# Side-chain requirements of a minibinder against a DUF1285 domain-containing protein

A helical phenylalanine, set among aliphatic side chains and bordered by charged residues, marked the modelled binding site on the target, a DUF1285 domain-containing protein from Alphaproteobacteria. Variants of a 71-residue minibinder were each compared with the incumbent, the best design up to that point. All structures and changes in binding were computed, and none was measured in the laboratory.

Target sequence: MAMTEEQRMEKRIGDIDIVIKQDGSWWHEGGLIKRLNMARLFASVLQKRGDEYWLVTPVEELRIKVEDAPFVITNLTIPEASGQAYDARDSLERGLKISKPPFLKKNRDGVDVFHVELGNDLLGQCSRSLHILLTDNLKLGEGGSWQLHTTNGDVWSSGIIDG

Starting binder: MSSAEEFYRLIDEAAERNPDFERSLGEIAKEESGEEEDRYISTIEQIIRVLDEMPEDQLERVIEKLKRLLR

The two are predicted to dock like this:
Amino acid sequence: MAMTEEQRMEKRIGDIDIVIKQDGSWWHEGGLIKRLNMARLFASVLQKRGDEYWLVTPVEELRIKVEDAPFVITNLTIPEASGQAYDARDSLERGLKISKPPFLKKNRDGVDVFHVELGNDLLGQCSRSLHILLTDNLKLGEGGSWQLHTTNGDVWSSGIIDG
Amino acid sequence: MSSAEEFYRLIDEAAERNPDFERSLGEIAKEESGEEEDRYISTIEQIIRVLDEMPEDQLERVIEKLKRLLR
């Protein structure tokens, strides 16, 4: 059998000095990647593999470093009813549509911070101001746990105090 | 042929119909590939270096082409 084009394009596997910092900014060799459309391009090929993060393209797979969560959520719109997808925006100015409610998870400093699932094991960590806004909207539920509610009053996220 | 030259050949095949993309990335890649590579420069590094200085409207066009190539 003749060698296929895929065999000739076998991927290179390595590391690249890219760090996604806790504030969601992307850095290469200690320099900020200032162009957000460039950072968004790299974000589009980011994969989480176990505890590692990789940029995966047709020609190479490169391991990078992520200080905490790979994305920072700066804004979201609380949905009107439970089960509805909601809009969010991250620090790369991406518009995101998310289906699961936010949840508490410890950040790198051991502090509980709201996160959202972005699919494929990727998380968005809420910014400080968004976290405070969500915390200010907690209500005590009938079962004794704190809850986030949709704007029409449905339980959106529950069990939050137990974190 | 170096791995960088092999990569640029593949990129050129995928993007040859866009003069702005071909001119910008191809010129820098050929200058950096030299006779033999002493050090590998990844595709991501080359993208960062080439595109950091582009005007924003030109960058948007190149980014859209790169999205197709990286998919």

In the starting model, binder helix 3 lay against that phenylalanine, Phe42, and the neighbouring target strands, while helix 4 ran across target Asn37, Leu41 and Val45.

## The helix 3 contact and the outlying helices

The first variant changed binder glutamate 6 to tyrosine, at a helix 1 position with no persistent target contact. The substitution was predicted to be neutral with respect to affinity and was not retained. The tyrosine likewise found no steady partner.

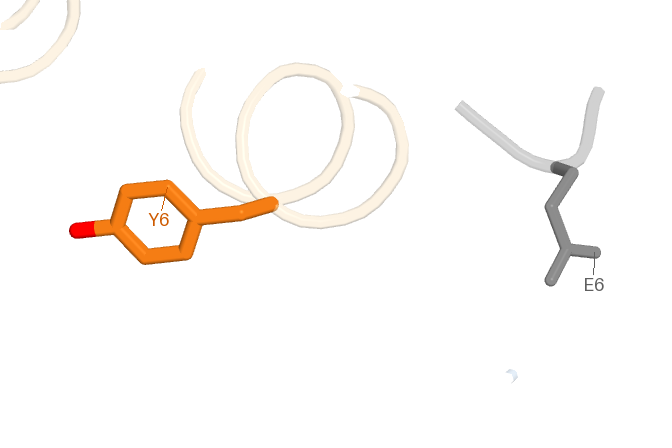
Glutamate 6 to tyrosine, with the old binder laid onto the new pose, the old side chain gray and the new one orange; target residues, blue in close-ups, were too distant to draw. Only one of the repeated predictions is pictured each time, with dashes for its possible hydrogen bonds; the text goes by what most predictions agree on, which may be fewer bonds.

Binder glutamate 45 to arginine was combined with leucine 66 to arginine. Glu45 had rested on target His28, near the like charge of target Glu29, and Leu66 on target Leu41. For this binder, the pair hindered predicted binding, and no reliable pose emerged. Placing a charge against Leu41 may have outweighed any relief of repulsion, although neither change was isolated.

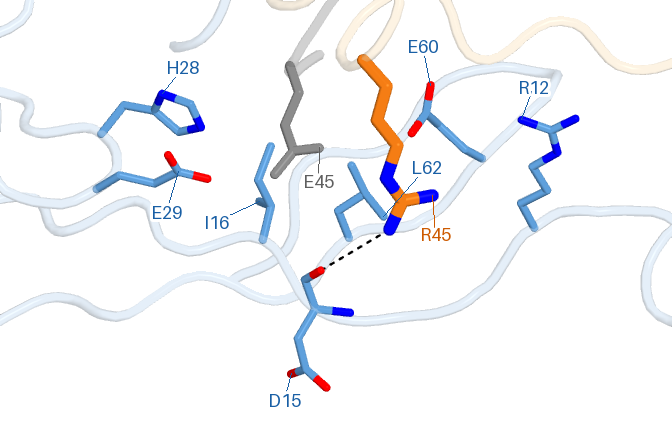
Glutamate 45 to arginine, with target residues including Ile16, His28 and Glu29.

Binder isoleucine 44 was changed to histidine. This helix 3 residue had nestled among target Ile16, Phe42, Leu55 and Leu62, with a backbone hydrogen bond to target Glu60. So edited, the binder was expected to bind less strongly. It could not be placed with confidence, plausibly because a flat, polar imidazole suited this hydrophobic pocket poorly.

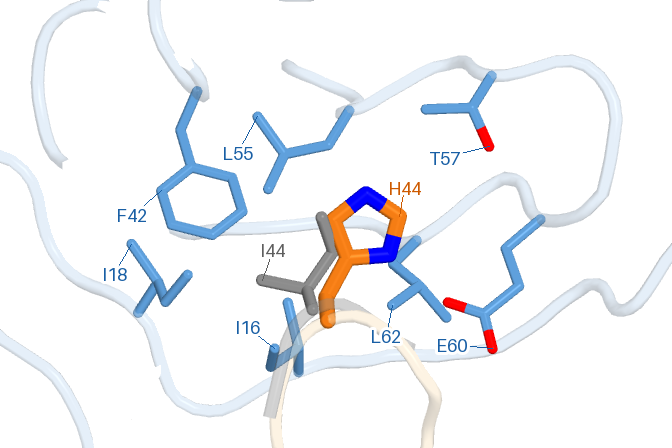
Isoleucine 44 to histidine, with target residues including Ile16, Phe42, Leu55 and Leu62.

Arginine 23 to valine altered a position in binder helix 2 that had no stable contact with the target. Compared with the incumbent, it produced tighter predicted binding and was carried forward. Val23 made no steady contact either, and binder Ile44 lost its packing against target Leu55, so the contacts did not explain the gain.

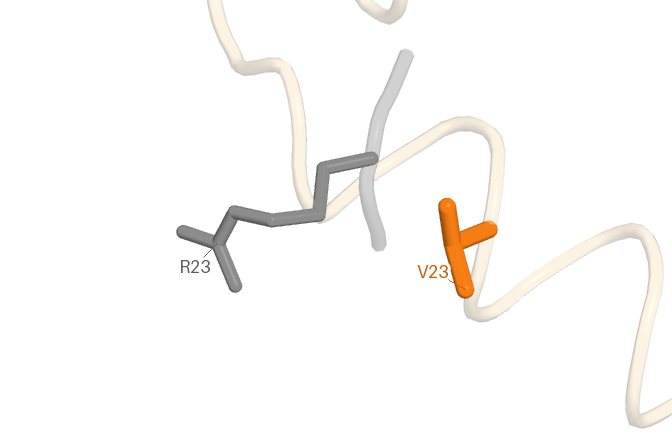
Arginine 23 to valine, with the old binder laid onto the new pose and no target residue near enough to draw.

## The end of helix 4

Binder leucine 70, which lay against target Leu41, Val45 and Thr57, was changed to lysine. The variant showed poorer predicted binding and had no well-defined pose. An ammonium group was probably costly to desolvate on this largely nonpolar patch.

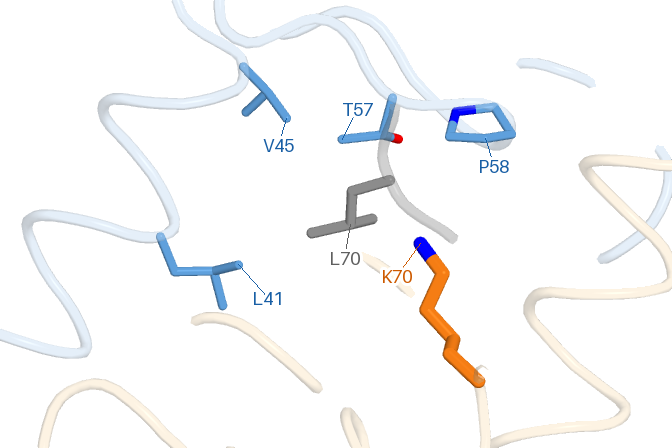
Leucine 70 to lysine, laid onto the earlier design's pose, with target Leu41, Val45, Thr57 and Pro58.

As for leucine 70 to isoleucine, on the same patch, the binder was predicted to bind about as well as before, and leucine was kept. Ile70 touched only target Val45, while binder Tyr8 gained packing against target Met3 and binder Thr43 against target Glu60. Hydrophobic character appeared to matter more here than exact shape.

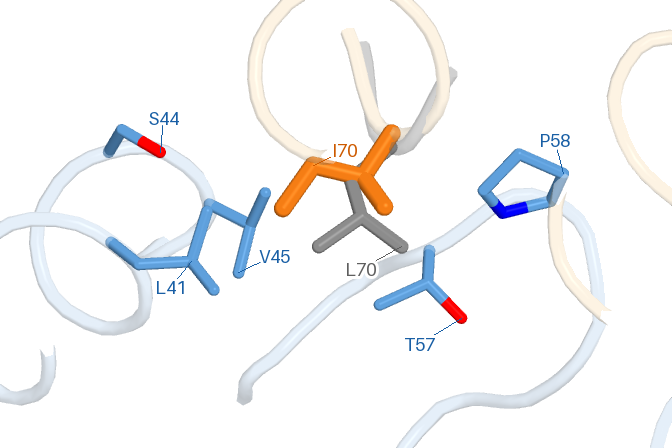
Leucine 70 to isoleucine, with target Leu41, Ser44, Val45, Thr57 and Pro58.

## The polar flanks of helix 3 and the preceding loop

Binder aspartate 52, linked to target Arg35 by a backbone hydrogen bond, was changed to arginine. The substitution was neutral for computed affinity and was not adopted. Arg52 only grazed target His28, Arg35 and Met38. Binder Leu51 gained contact with Met38, while contacts with target Met3, Arg8 and Met9 lapsed, so gains and losses may have cancelled.

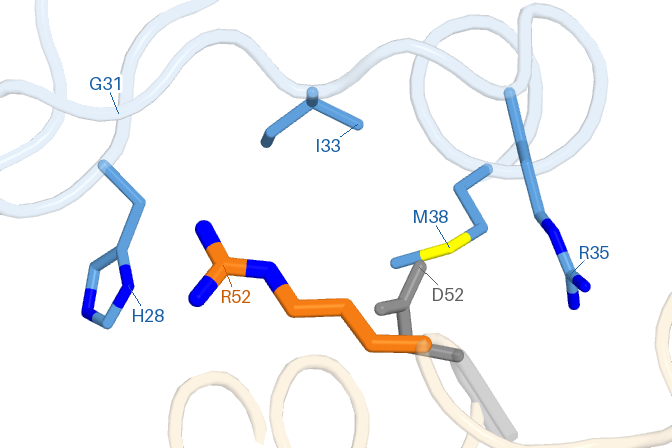
Aspartate 52 to arginine, with target residues including His28, Arg35 and Met38.

Binder threonine 43 to arginine was paired with glutamate 45 to tyrosine. Thr43 had touched target Val59 and hydrogen-bonded to target Glu60 through backbone and side chain, while Glu45 had leaned on target His28. Together the changes greatly hindered predicted binding and left the pose uncertain. Loss of the threonine hydroxyl could have contributed, but this variant did not separate the two effects.

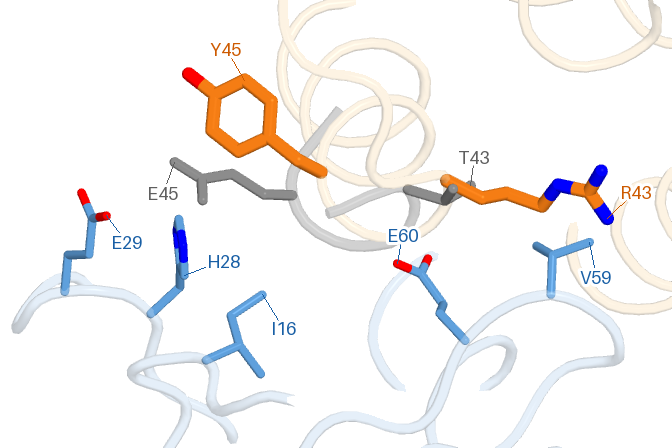
Threonine 43 to arginine and glutamate 45 to tyrosine, with target Ile16, His28, Glu29, Val59 and Glu60.

Aspartate 38 to valine affected a binder loop residue without a lasting target contact. With this change the binder was expected to bind about as strongly, and the incumbent stood. Val38 also stayed clear of the target, which probably accounted for the tolerance, although packing elsewhere was gained at target Leu55 and Glu60 and lost at target Met3.

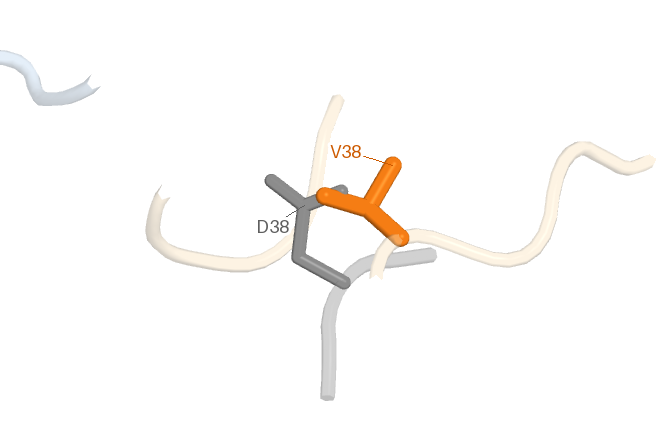
Aspartate 38 to valine, with the old binder laid onto the new pose and no target residue within drawing range.

Binder glutamate 45, beside target His28 and Glu29, was then changed to tyrosine alone. Relative to the incumbent, this produced far looser predicted binding, with no dependable pose. The bulky ring may have fitted this polar edge badly. Because it was so damaging alone, the earlier pairing said little about arginine at position 43.

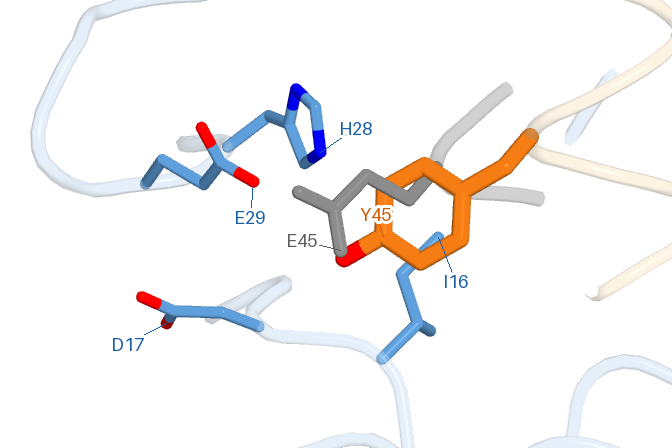
Glutamate 45 to tyrosine, with target Ile16, Asp17, His28 and Glu29.

## The face of the target helix

Binder glutamate 60 to arginine accompanied leucine 70 to glutamine. The glutamate had hydrogen-bonded to target Asn37, and the leucine had covered target Leu41, Val45 and Thr57. This variant showed poorer computed binding and could not be positioned reliably. A polar residue at position 70 may again have been unsuitable, but losing the glutamate's hydrogen bond was also a possible cause.

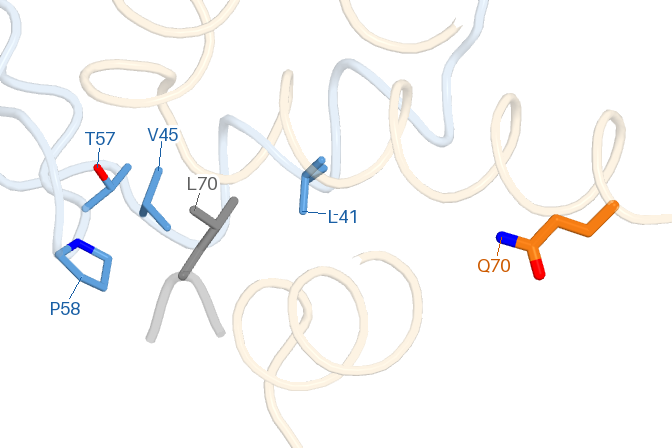
Leucine 70 to glutamine, laid onto the earlier design's pose, with target Leu41, Val45, Thr57 and Pro58.

Binder alanine 29 to methionine was made together with isoleucine 47 to arginine. Ala29 had no regular target partner, whereas Ile47 sat against target Phe42. The binder ended up binding far worse in the prediction, and its placement was unresolved. A guanidinium group forced against the hydrophobic centre of the site seemed the likelier cause, though the methionine was not tested separately.

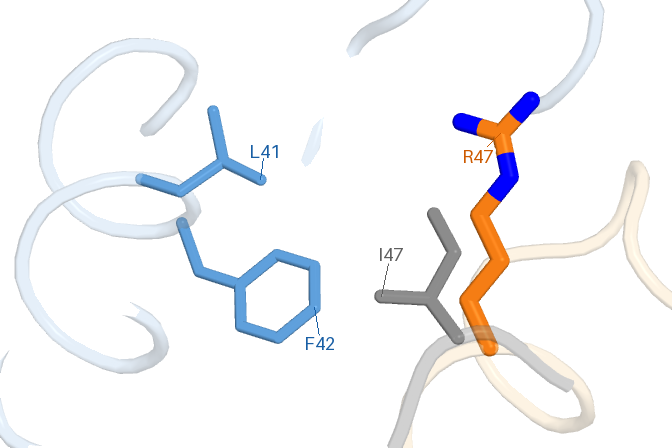
Isoleucine 47 to arginine, with target Leu41 and Phe42.

## The target's N-terminal segment and the His28 edge

Binder tyrosine 40 to histidine was combined with glutamate 45 to glutamine. Tyr40 had touched target Met3 and Arg12, and Glu45 had lain on target His28 near Glu29. The double substitution was neutral for predicted affinity and was set aside. His40 held no steady contact, whereas Gln45 stayed on His28 and hydrogen-bonded to Glu29. Position 45 apparently did not require a charge, although a benefit there could have masked a loss at position 40.

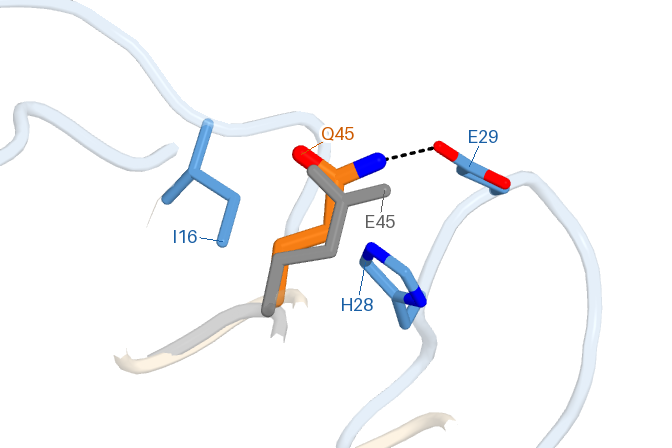
Glutamate 45 to glutamine, with target Ile16, His28 and Glu29.

Binder glutamate 5, which touched target Met9 from helix 1, was changed to valine. The change was binding-neutral in the model and was not kept. Val5 had no lasting partner, binder Ala4 reached target Pro58, and binder Tyr40 left target Met3. Contacts with the target's N-terminal segment therefore seemed to contribute little.

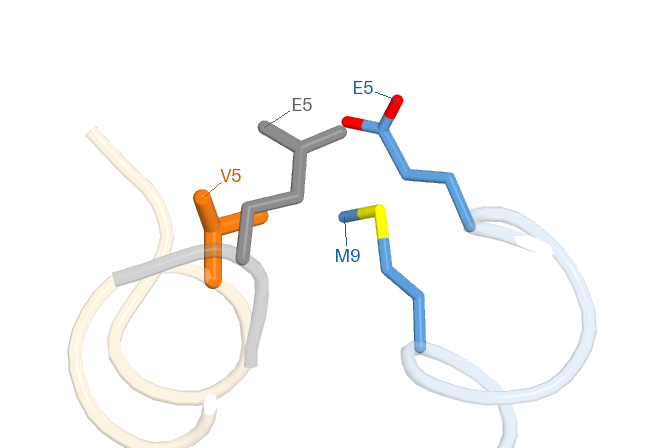
Binder glutamate 5 to valine, with the target's own Glu5 and Met9.

## Contacts around target Leu41, Glu60 and His28

Binder isoleucine 63, which rested on target Asn37 and Leu41 from helix 4, was changed to lysine. The edited binder was expected to bind far less strongly, and no trustworthy pose was obtained. As at position 70, a charged side chain was probably a poor cover for Leu41.

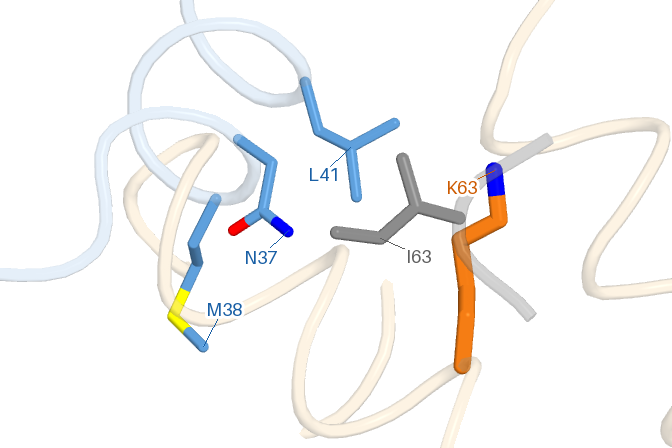
Isoleucine 63 to lysine, laid onto the earlier design's pose, with target Asn37, Met38 and Leu41.

Binder threonine 43 to arginine and isoleucine 63 to arginine replaced, respectively, a partner of target Val59 and Glu60 and a partner of target Asn37 and Leu41. Against the incumbent, they produced far looser computed binding and an indeterminate pose. This was consistent with an intolerance of positive charge at position 63, and the effect of binder Arg43 again remained unknown.

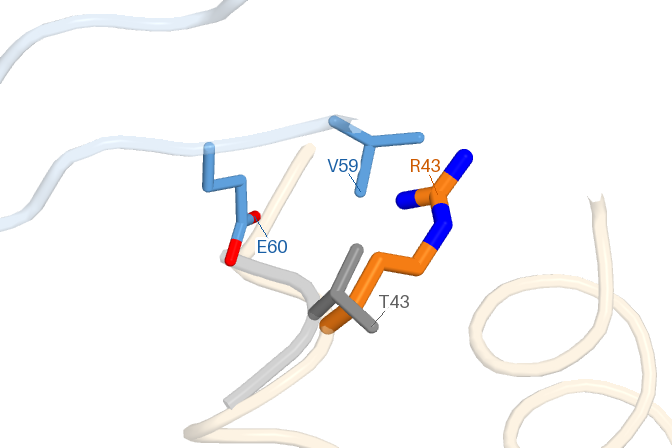
Threonine 43 to arginine, with target Val59 and Glu60.

Binder glutamate 45, the neighbour of target His28 and Glu29, was changed to leucine. The variant showed much poorer predicted binding and no settled pose. Removing the like charge was thus insufficient. Taken with the tyrosine and glutamine variants, this suggested that the edge preferred a flexible, polar side chain of moderate size.

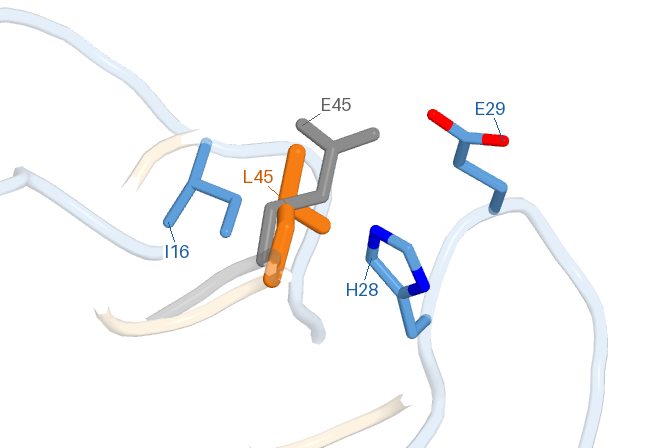
Glutamate 45 to leucine, with target Ile16, His28 and Glu29.

## Helix 2 and the target's Arg35 loop

Binder glutamate 22 to isoleucine was paired with aspartate 52 to glutamate. Glu22, in helix 2, had no consistent target contact, and Asp52 had its backbone hydrogen bond to target Arg35. With this pair, the binder ended up binding far better in the prediction and became the incumbent.

The pose shifted, and Ile22 settled against target Leu41, Phe42 and Thr57. Glu52 kept the backbone bond, packed against target Ile33 and Arg35, and hydrogen-bonded to the main chain of target Lys34 and Arg35. In binder helix 1, Phe7 now met target Met38, and Tyr8 and Ile11 met target Asn37, while that helix lost contacts with target Arg8, Met9 and Pro58. The isoleucine plausibly gave helix 2 a hydrophobic anchor, and the extra methylene of glutamate may have brought its carboxylate within reach of the loop amides. Neither change could be credited alone.

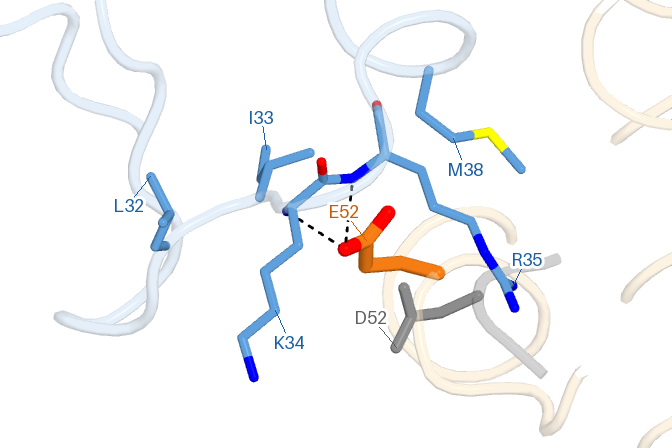
Aspartate 52 to glutamate, with target Leu32, Ile33, Lys34, Arg35 and Met38.

Binder leucine 25, which only brushed target Leu41 from helix 2, was changed to isoleucine. The substitution enhanced predicted affinity and was retained. Ile25 packed against Leu41, and binder Tyr8, Ile11 and Ala15 gained contacts with target Arg35, Met38 and Leu41, respectively. Binder Phe21 lost contact with Leu41, and binder Ile47 with Met38. Moving the side-chain branch nearer the backbone may have improved the fit around the target helix.

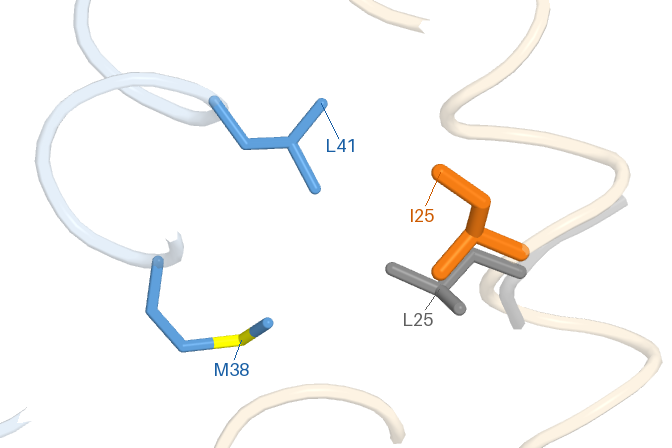
Leucine 25 to isoleucine, with target Met38 and Leu41.

## The whole interface

This last variant was the best overall. It carried glutamate 22 to isoleucine, arginine 23 to valine, leucine 25 to isoleucine and aspartate 52 to glutamate. Its interface was modelled with confidence, and it was predicted to bind far better than the starting design.

Final binder: MSSAEEFYRLIDEAAERNPDFIVSIGEIAKEESGEEEDRYISTIEQIIRVLEEMPEDQLERVIEKLKRLLR

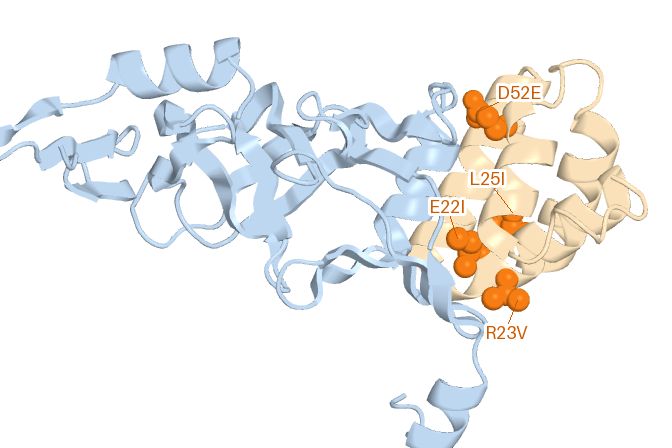
The whole final complex, with the target pale blue, the binder pale orange and the side chains that differ from the start as orange spheres.

The predictions favored branched aliphatic side chains over the hydrophobic centre of the site. Binder isoleucines 22, 44, 47 and 48 gathered around target Phe42, and binder Ile11, Ala15, Ile22 and Ile25 covered target Leu41. Binder Val23, initially without a partner, finally lay against target Pro58 and Val59.

At the rim, the favored design used polar groups. Binder Glu52 engaged the main chain of the target's Arg35 loop, and binder Thr43 and Ile44 made backbone hydrogen bonds to target Glu60. Position 45 accommodated glutamate or, in a paired variant, glutamine. Salt bridges joined binder Asp12 to target Arg40 and binder Arg49 to target Glu29, although neither was tested.

The predictions disfavored histidine at binder position 44, tyrosine or leucine at 45 and, on paired evidence only, arginine at 47. Lysine at 63 or 70 was also disfavored, but both were tested before the pose shifted, and neither position was among the final contacts. The more transferable preference was for nonpolar side chains on whichever helix faced target Leu41 and Phe42, with charged and hydrogen-bonding groups kept to the edges.